# Changing a minibinder against a bacterial C40 peptidase

The target was a bacterial C40 family peptidase, or possibly one domain of it.

Target sequence: MLIQTSQRPTLPNNTFNPQKSPALVKKTTSSQPVNNNSYNSALKTFYSSAPFKQNLFFAIQKRIGIPYRMGSTGPNSYDCSGLVWSVFQDAGFSYERASARSLWHSSESVEGDERFKFGTLVFFNRLGHIGIVVDENGFYHASSSKGVTYSKFDGYWGKRIAGYRRMIFVK

Starting minibinder, 63 residues: MYNIMLGYGDMWDSIDEELEEKTKDKTPEEAVEILPDKLPKGGSIYIYDEDDNLEEVYTIPLN

Folding the sequences together gives this model.
């Protein structure tokens, strides 16, 4: 057995590469945050759109109960970030398969009421676990003992929240 | 309290409450035996102490 101390899996600095990324938003990766209304409006329009939300909900529902397995992206098992990758792809947001930690570093922070909109990403415990917010009461995720399921924030998971994020258009 | 993370390649993840309860009194080797198919060969278990320091890593042999 190899002994590794103080190391976590190295977070690749690869960002996702969604199809149809708006060309205007690629320049927002400069040294300053996106600060114009058209970028913010386009991103918010996508996440609030009926096609995205309906397809995301359907993608999650058809996977409920599928077992957990580390490294998996379906169809027979999922891990936490593999579920997010798979259902976001079905919902029209394609990107390169990435860990929860990688998604944290390539996404933008979400604050206030936006944290509780369906499709917001919630992260837990050392950025090692990720779920998809439903509302202020809970989220969907691939749970290690329960597979793809809904869990409440109240209790175990709420005490372990690291933050709320949303994936952005890049490249 | 112990906190366990699972790793495989560049992926890693925390376990849920039920699995934490089942493994909290186990060595990494014992924990792997009760994690059927959740962690493939070459996967690892990371155990942290109450101060968030990495205490131990166990990697499942490829053979």
């Amino acid at each position: 057995m190899l002994i590794q101390t103080s190391q976590r899996p190295t977070l690749p600095n690869n960002t996702f590469n969604p199809q149809k990324s708006p060309a205007l938003v690629k320049k927002t990766t400069s040294s300053q945050p996106v600060n114009n209304n058209s970028y913010n409006s386009a991103l918010k329009t996508f996440y609030s759109s009926a096609p995205f939300k309906q397809n995301l909900f359907f993608a999650i529902q058809k996977r409920i109960g599928i077992p957990y397995r580390m490294g998996s992206t379906g169809p027979n098992s999922y891990d936490c970030s593999g579920l997010v990758w798979s259902v976001f792809q079905d919902a029209g947001f394609s990107y390169e398969r990435a860990s929860a930690r990688s998604l944290w570093h390539s996404s933008e922070s979400v604050e206030g009421d936006e944290r509780f909109k369906f499709g917001t990403l919630v992260f837990f415990n050392r950025l090692g676990h990720i779920g998809i917010v439903v509302d202020e009461n809970g989220f969907y995720h691939a749970s290690s003992s329960k597979g793809v399921t809904y869990s409440k924030f109240d209790g175990y998971w709420g005490k372990r929240i690291a933050g709320y994020r949303r994936m952005i258009f890049v490249k | 309290m112990y906190n366990i993370m699972l790793g495989y390649g560049d992926m890693w993840d925390s376990i849920d409450e039920e699995l934490e309860e089942k493994t909290k009194d186990k060595t990494p080797e014992e924990a792997v035996e009760i994690l059927p198919d959740k962690l493939p060969k070459g996967g690892s278990i990371y155990i942290y102490d109450e101060d968030d320091n990495l205490e131990e890593v166990y990697t499942i042999p490829l053979n």

The site was built mostly from target loops, including Y68 to G71, R97 to S99, N125 to L127, and S144 and S145. Strand residues G128, H129 and S143 and helical residues C80, Y156, W157 and R160 also lined it. All structures and outcomes here were computed, not measured, and real binding may differ.

Each step changed the binder and compared it with the baseline, the best design up to that point.

## Step 1: L6→F, Y8→N and W12→F

With L6→F, Y8→N and W12→F introduced, the predicted verdict was weaker binding. On the binder's first strand, F6 lay against target Y68, M70 and S144, where leucine had made only glancing contact. N8, however, gave up most of tyrosine's contact with target M70, and F12, on the second strand, lost tryptophan's contact with target R126. The three effects could not be separated, and the baseline stayed.

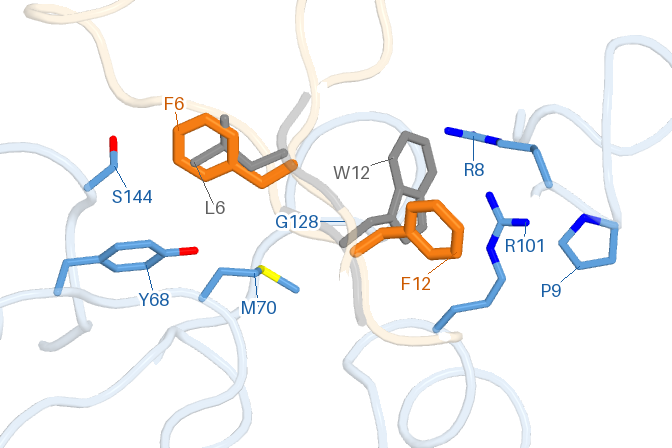
W12→F and L6→F near target Y68, M70, G128 and S144, with old side chains gray, new ones orange and target residues blue. The close-ups each come from a single predicted structure, whose polar contacts are dashed; some don't hold up in repeat predictions, and the text doesn't count them.

## Step 2: L6→F, M11→N and I60→K

The predicted affinity of the L6→F, M11→N and I60→K variant came out behind the baseline. F6 made the same contacts as before. On the second strand, M11 had rested on target R97, A98 and S99, and the shorter asparagine only brushed that area. Position 60 stayed clear of the target. Binder D37 and K38 also lost their backbone hydrogen bonds to target R69 and M70, which may have contributed. The changes were dropped.

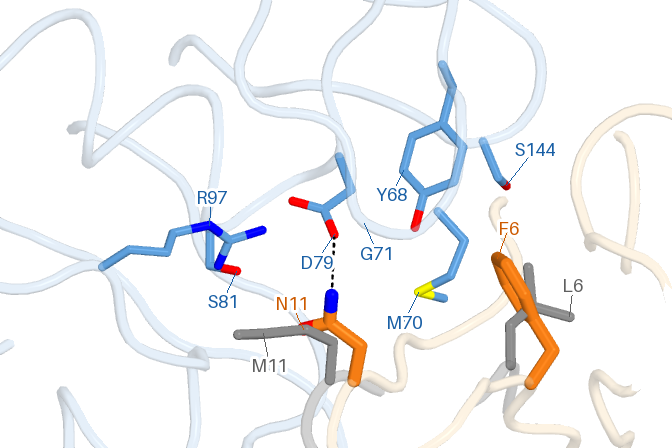
M11→N and L6→F with target Y68, M70, S81, R97 and S144.

## Step 3: Y8→N

Against the baseline, the Y8→N variant lost on predicted affinity. The tyrosine had lain against target M70, which asparagine hardly reached. Aromatic rings pair well with methionine's sulfur-bearing side chain, so a small polar amide was probably a poor substitute. Y8 was kept.

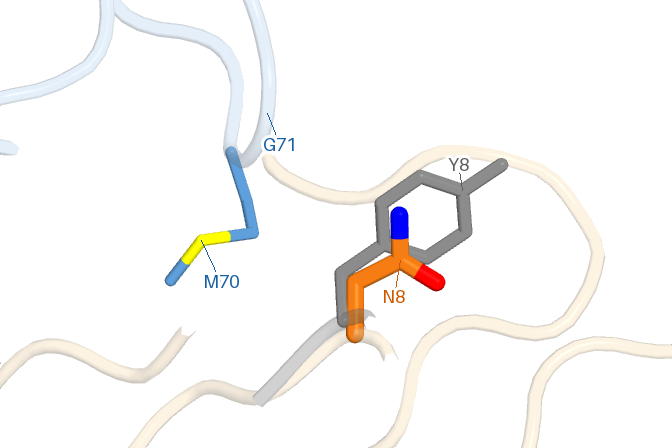
Y8→N beside target M70 and G71.

## Step 4: L19→G, L39→E and P40→D

Under L19→G, L39→E and P40→D, modelled affinity fell sharply. No reliable bound structure emerged, so only the old contacts offered clues. Binder L19, in the first helix, had touched target S144, while loop residues L39 and P40 had covered target M70. Carboxylates would suit that nonpolar surface badly, and glycine could have loosened the helix. None of the changes was retained.

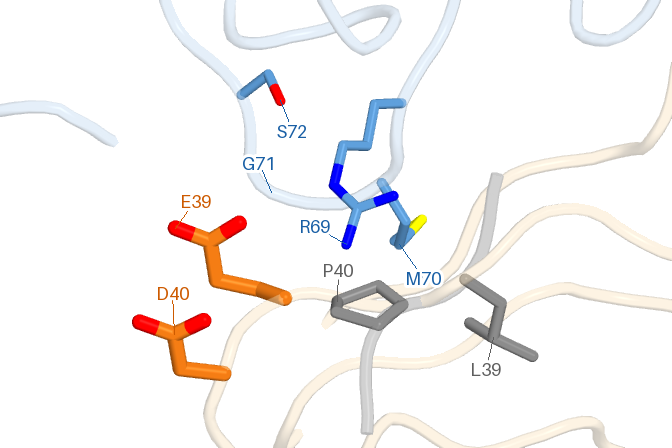
L39→E and P40→D laid onto the earlier design's pose, near target R69, M70, G71 and S72.

## Step 5: L6→S, M11→I and P40→W

L6→S, M11→I and P40→W were worth a look because together they greatly impaired predicted binding. S6 only grazed target M70. The branched I11 still met target S99 but no longer R97 or A98, and W40 touched M70 as proline had. The binder shifted, losing contacts from its W12 to target R126, D37 to R69, and L39 to M70. The bulky tryptophan may have displaced the loop, but it was not tested alone. The baseline held.

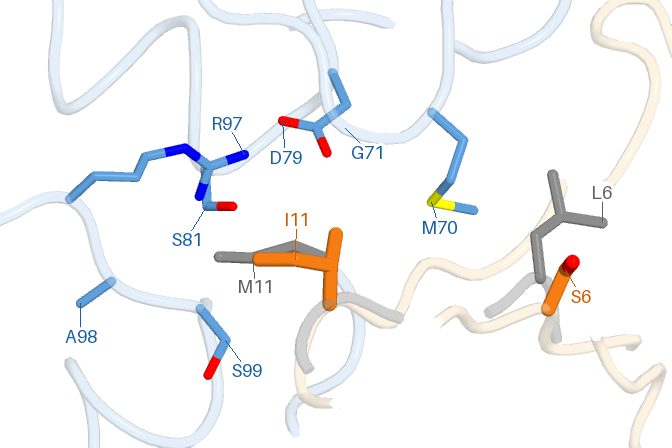
M11→I and L6→S with target M70, R97, A98 and S99.

## Step 6: D13→R, I15→E and Y58→L

When D13→R, I15→E and Y58→L went in, the computed verdict was a large loss of binding. The variant could not be placed on the target with confidence. Binder D13, on the second strand, had hydrogen-bonded to target Y68 and H129 and sat against M70 and C80. A long, positive arginine plausibly did not fit there. Loop residue I15 had bonded to target Y156 through its backbone, and Y58 had no lasting contact. The set was discarded without any one change being implicated.

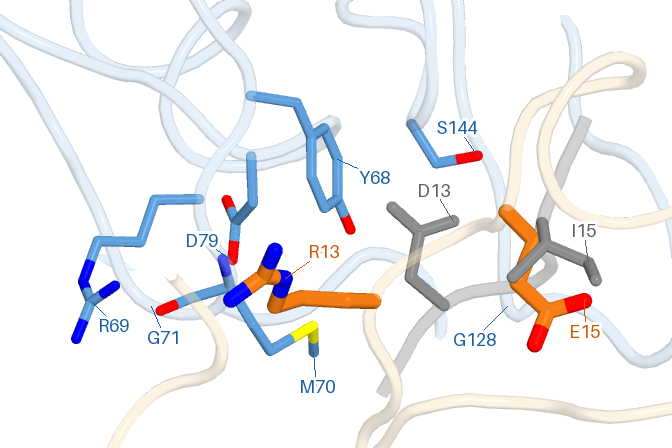
D13→R and I15→E laid onto the earlier design's pose, near target Y68, M70, D79, G128 and S144.

## Step 7: E17→K

The expected affinity of the E17→K variant trailed the baseline. At this first-helix position, lysine touched target Y156 just as glutamate had, although neighboring binder E18 lost its close packing against target S145. The contacts explained little. A positive charge may be less welcome near the helix's N-terminus, or on a face approaching target K146 and R160. E17 remained.

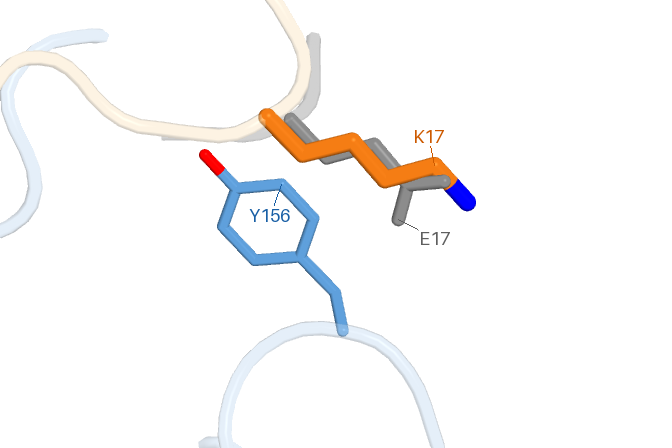
E17→K next to target Y156.

## Step 8: D16→L, K38→D and Y46→M

Against the baseline, the D16→L, K38→D and Y46→M variant lost heavily on predicted affinity. Its bound position was too uncertain to interpret. Binder loop residue D16 had hydrogen-bonded to target S143, S144 and S145 and rested on W157, and leucine's side chain cannot make such bonds. Binder K38 had spanned target Y68 and S144, bonding to the latter's backbone, while Y46 made no steady contact. Stripping polar partners from the serine cluster was a likely cause, and the changes were abandoned.

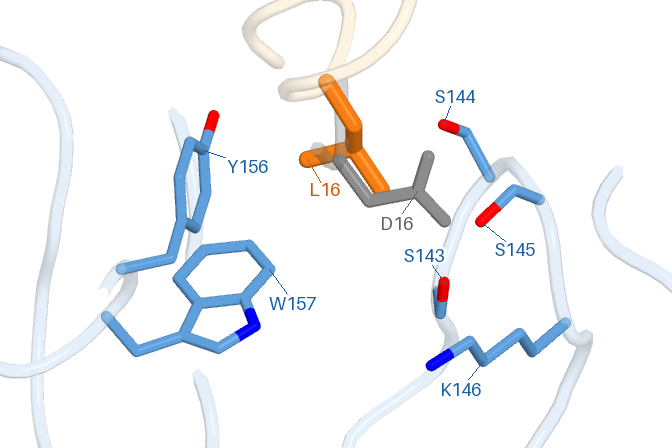
D16→L among target S143, S144, S145, Y156 and W157.

## Step 9: L6→F, D37→K and D52→N

Under L6→F, D37→K and D52→N, predicted affinity moved downward. F6 again reached target Y68, M70 and S144. In the binder's loops, K37 lost the backbone hydrogen bond to target R69, and N52 replaced a salt bridge to target R126 with a hydrogen bond. Removing acids beside target arginines could have cost attraction, though F6 might also have been responsible. The baseline was unchanged.

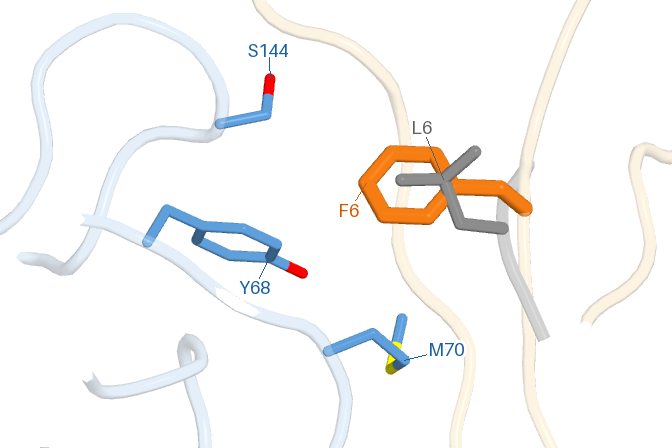
L6→F with target Y68, M70 and S144.

## Step 10: M11→Q

M11→Q merited a look because it left predicted binding about where it was. Glutamine, similar in length to methionine, kept contact with target R97 and S99, lost A98, and hydrogen-bonded to S81 and R97. The new bonds perhaps only repaid the cost of taking an amide out of water. With no clear gain, M11 stayed.

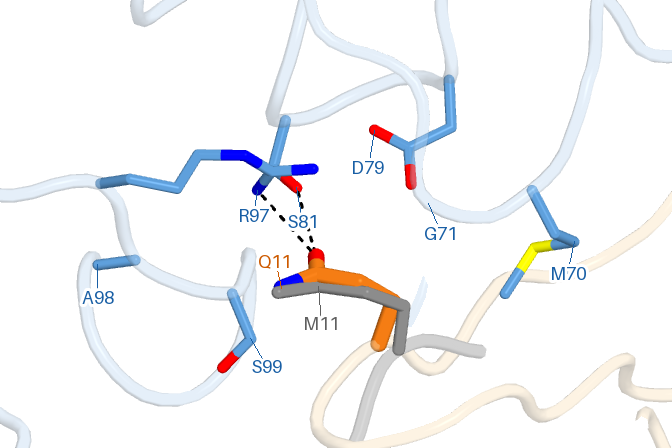
M11→Q beside target S81, R97, A98 and S99.

## Step 11: N3→Y, G7→A and W12→F

With N3→Y, G7→A and W12→F introduced, the predicted verdict was improved binding. On the first strand, Y3 kept asparagine's contact with target R126 and added a hydrogen bond to it. A7, like glycine, only skimmed target M70. F12 left R126 and lightly touched target M70, C80 and G128.

Binder S14 gained a backbone-to-backbone hydrogen bond with target G128, while binder I15 lost its bond to Y156 and Y48 came off R126. Tyrosine may have suited the arginine, and the smaller ring at 12 may have let the backbones approach, but no change could be credited alone. All three entered the new baseline.

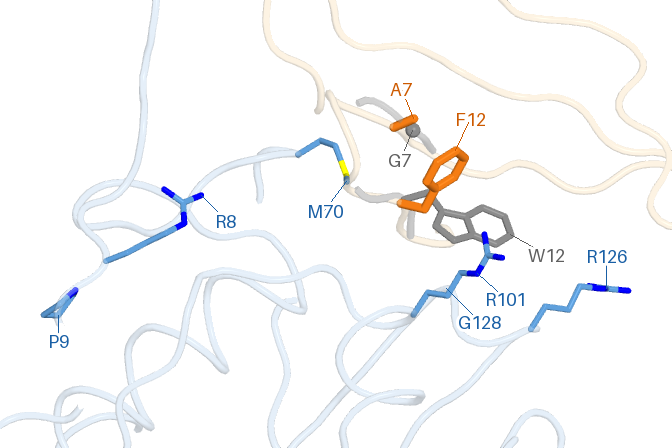
W12→F and G7→A near target M70, R101, R126 and G128.

## Step 12: L19→D

The predicted affinity of the L19→D variant came out ahead of the baseline. Leucine had simply rested against target S144 and S145. Aspartate kept those contacts and hydrogen-bonded to S144 and the backbone of S145, so a short carboxylate appeared to match this polar loop better.

The binder also shifted. Its I15 met target S144, its E20 lost a salt bridge to target R160, and its D13 lost the bond to target H129 and approached the like-charged D79. Despite these apparent costs, D19 was carried forward.

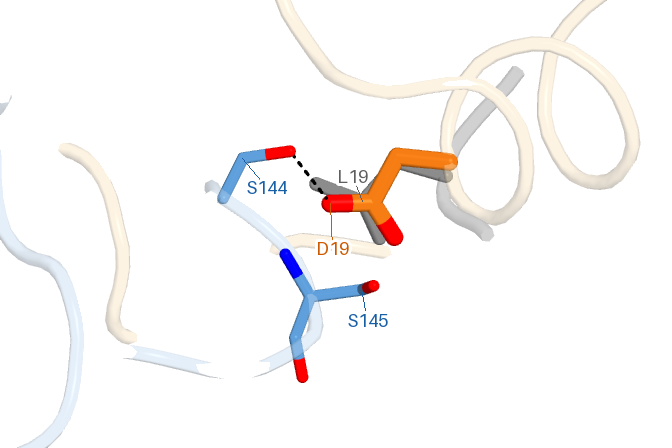
L19→D at target S144 and S145, with the old binder laid onto the new pose.

## Step 13: L6→F

Against the updated baseline, L6→F alone lost on computed affinity. L6 by now lay against target M70, and phenylalanine added Y68. Binder D13 also regained target H129 and moved away from D79. These seemingly favorable contacts did not explain the loss. Every variant containing F6 had fallen behind, suggesting that the ring fitted poorly despite touching more of the target. L6 was kept.

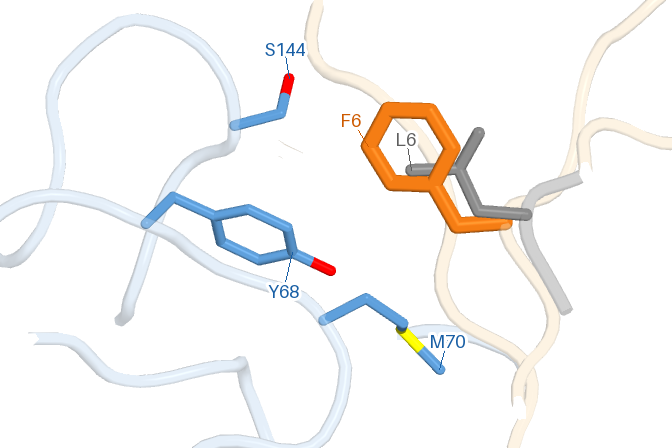
L6→F near target Y68, M70 and S144.

## Step 14: Y8→N

Under Y8→N, the baseline's modelled affinity dropped steeply. Y8 had covered target M70 and G71, whereas asparagine reached only M70. Binder S14 lost its backbone bond to target G128, and restored links from binder D13 to H129 and E20 to R160 did not compensate. Together with step 3, this suggested that the broad ring helped seat the binder. Y8 stayed.

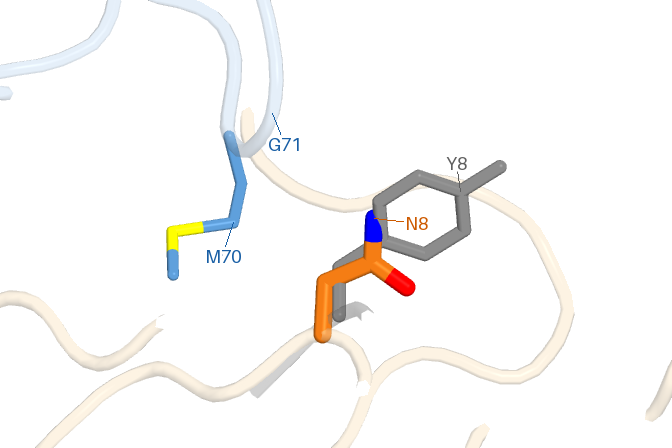
Y8→N with target M70 and G71.

## Step 15: D19→F

D19→F was worth examining because it severely weakened predicted binding. Phenylalanine still touched target S144 and S145 but could not hydrogen-bond to them. Binder I15 left S144, and binder E18 lost a salt bridge to target K146, although D13 and E20 again recovered their earlier partners. As with leucine, nonpolar contact seemed a poor replacement for aspartate's bonds. D19 was retained.

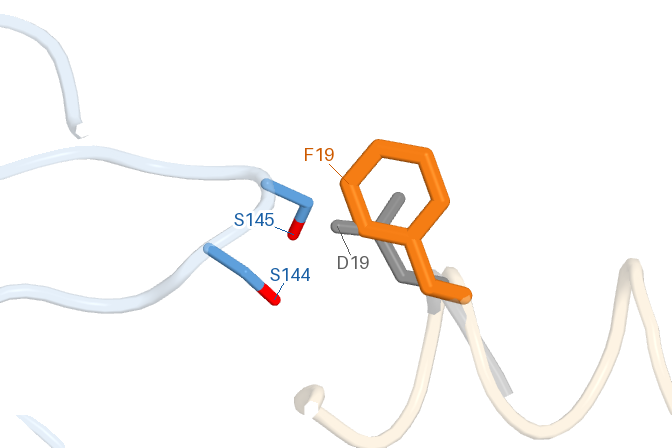
D19→F against target S144 and S145.

## Step 16: K38→E, Y48→L and L54→A

When K38→E, Y48→L and L54→A were made, the predicted verdict was a major impairment. E38 preserved the contacts with target Y68 and S144 and the backbone bond to M70. It lost lysine's bond to the S144 backbone, as expected if a carbonyl there needed a donor. On the third strand, L48 lost the contacts tyrosine had by then formed with target L11 and F16. Position 54 remained away from the target. Either loss could have mattered, and the baseline stood.

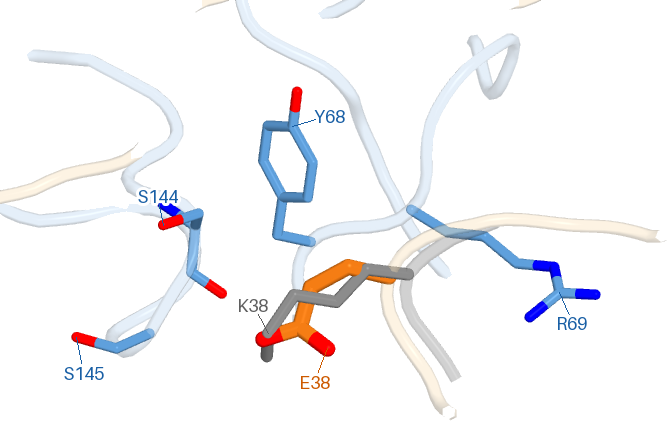
K38→E near target Y68, R69, S144 and S145.

## The resulting design

The best design came from step 12 and carried N3→Y, G7→A, W12→F and L19→D. It was predicted to bind far better than the start, with a confidently modelled interface.

Final sequence: MYYIMLAYGDMFDSIDEEDEEKTKDKTPEEAVEILPDKLPKGGSIYIYDEDDNLEEVYTIPLN

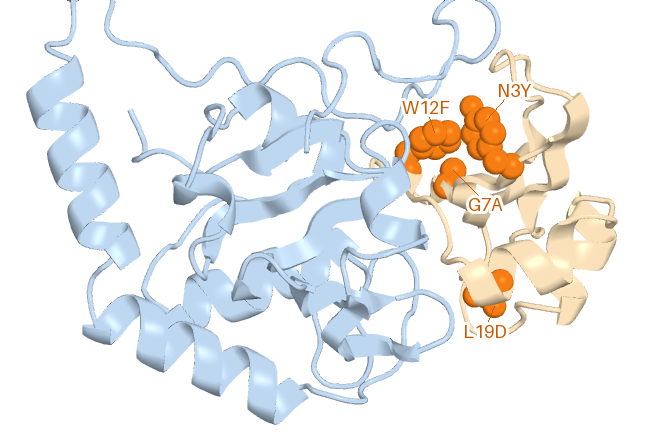
The whole final complex, with the target pale blue, the binder pale orange and side chains that differ from the start as orange spheres.

## What this target wants from a binder

The predictions favored hydrogen-bonding partners for target S143 to S145, supplied by binder D16, E18, D19 and K38. The evidence was clearest at position 19, where aspartate outperformed leucine and phenylalanine. Around target M70, they favored an aromatic ring at binder position 8 and leucine at 6, with nonpolar L39 and P40 alongside. Position 11 accepted a long, unbranched side chain, either methionine or glutamine.

The favored design also paired binder Y3 and D52 with target R126, binder D13 with target Y68, and binder Y48 with target L11 and F16. These residues, like D16, K38, L39 and P40, were changed only in groups, so their individual importance remained uncertain.

Taken singly, the changes to avoid were F6, N8, K17 and F19 on the binder. Grouped changes also argued against acids at 38 to 40, arginine at 13 and leucine at 16. Extra contact alone did not reliably improve predicted binding, and the chemistry of each contact appeared to matter more.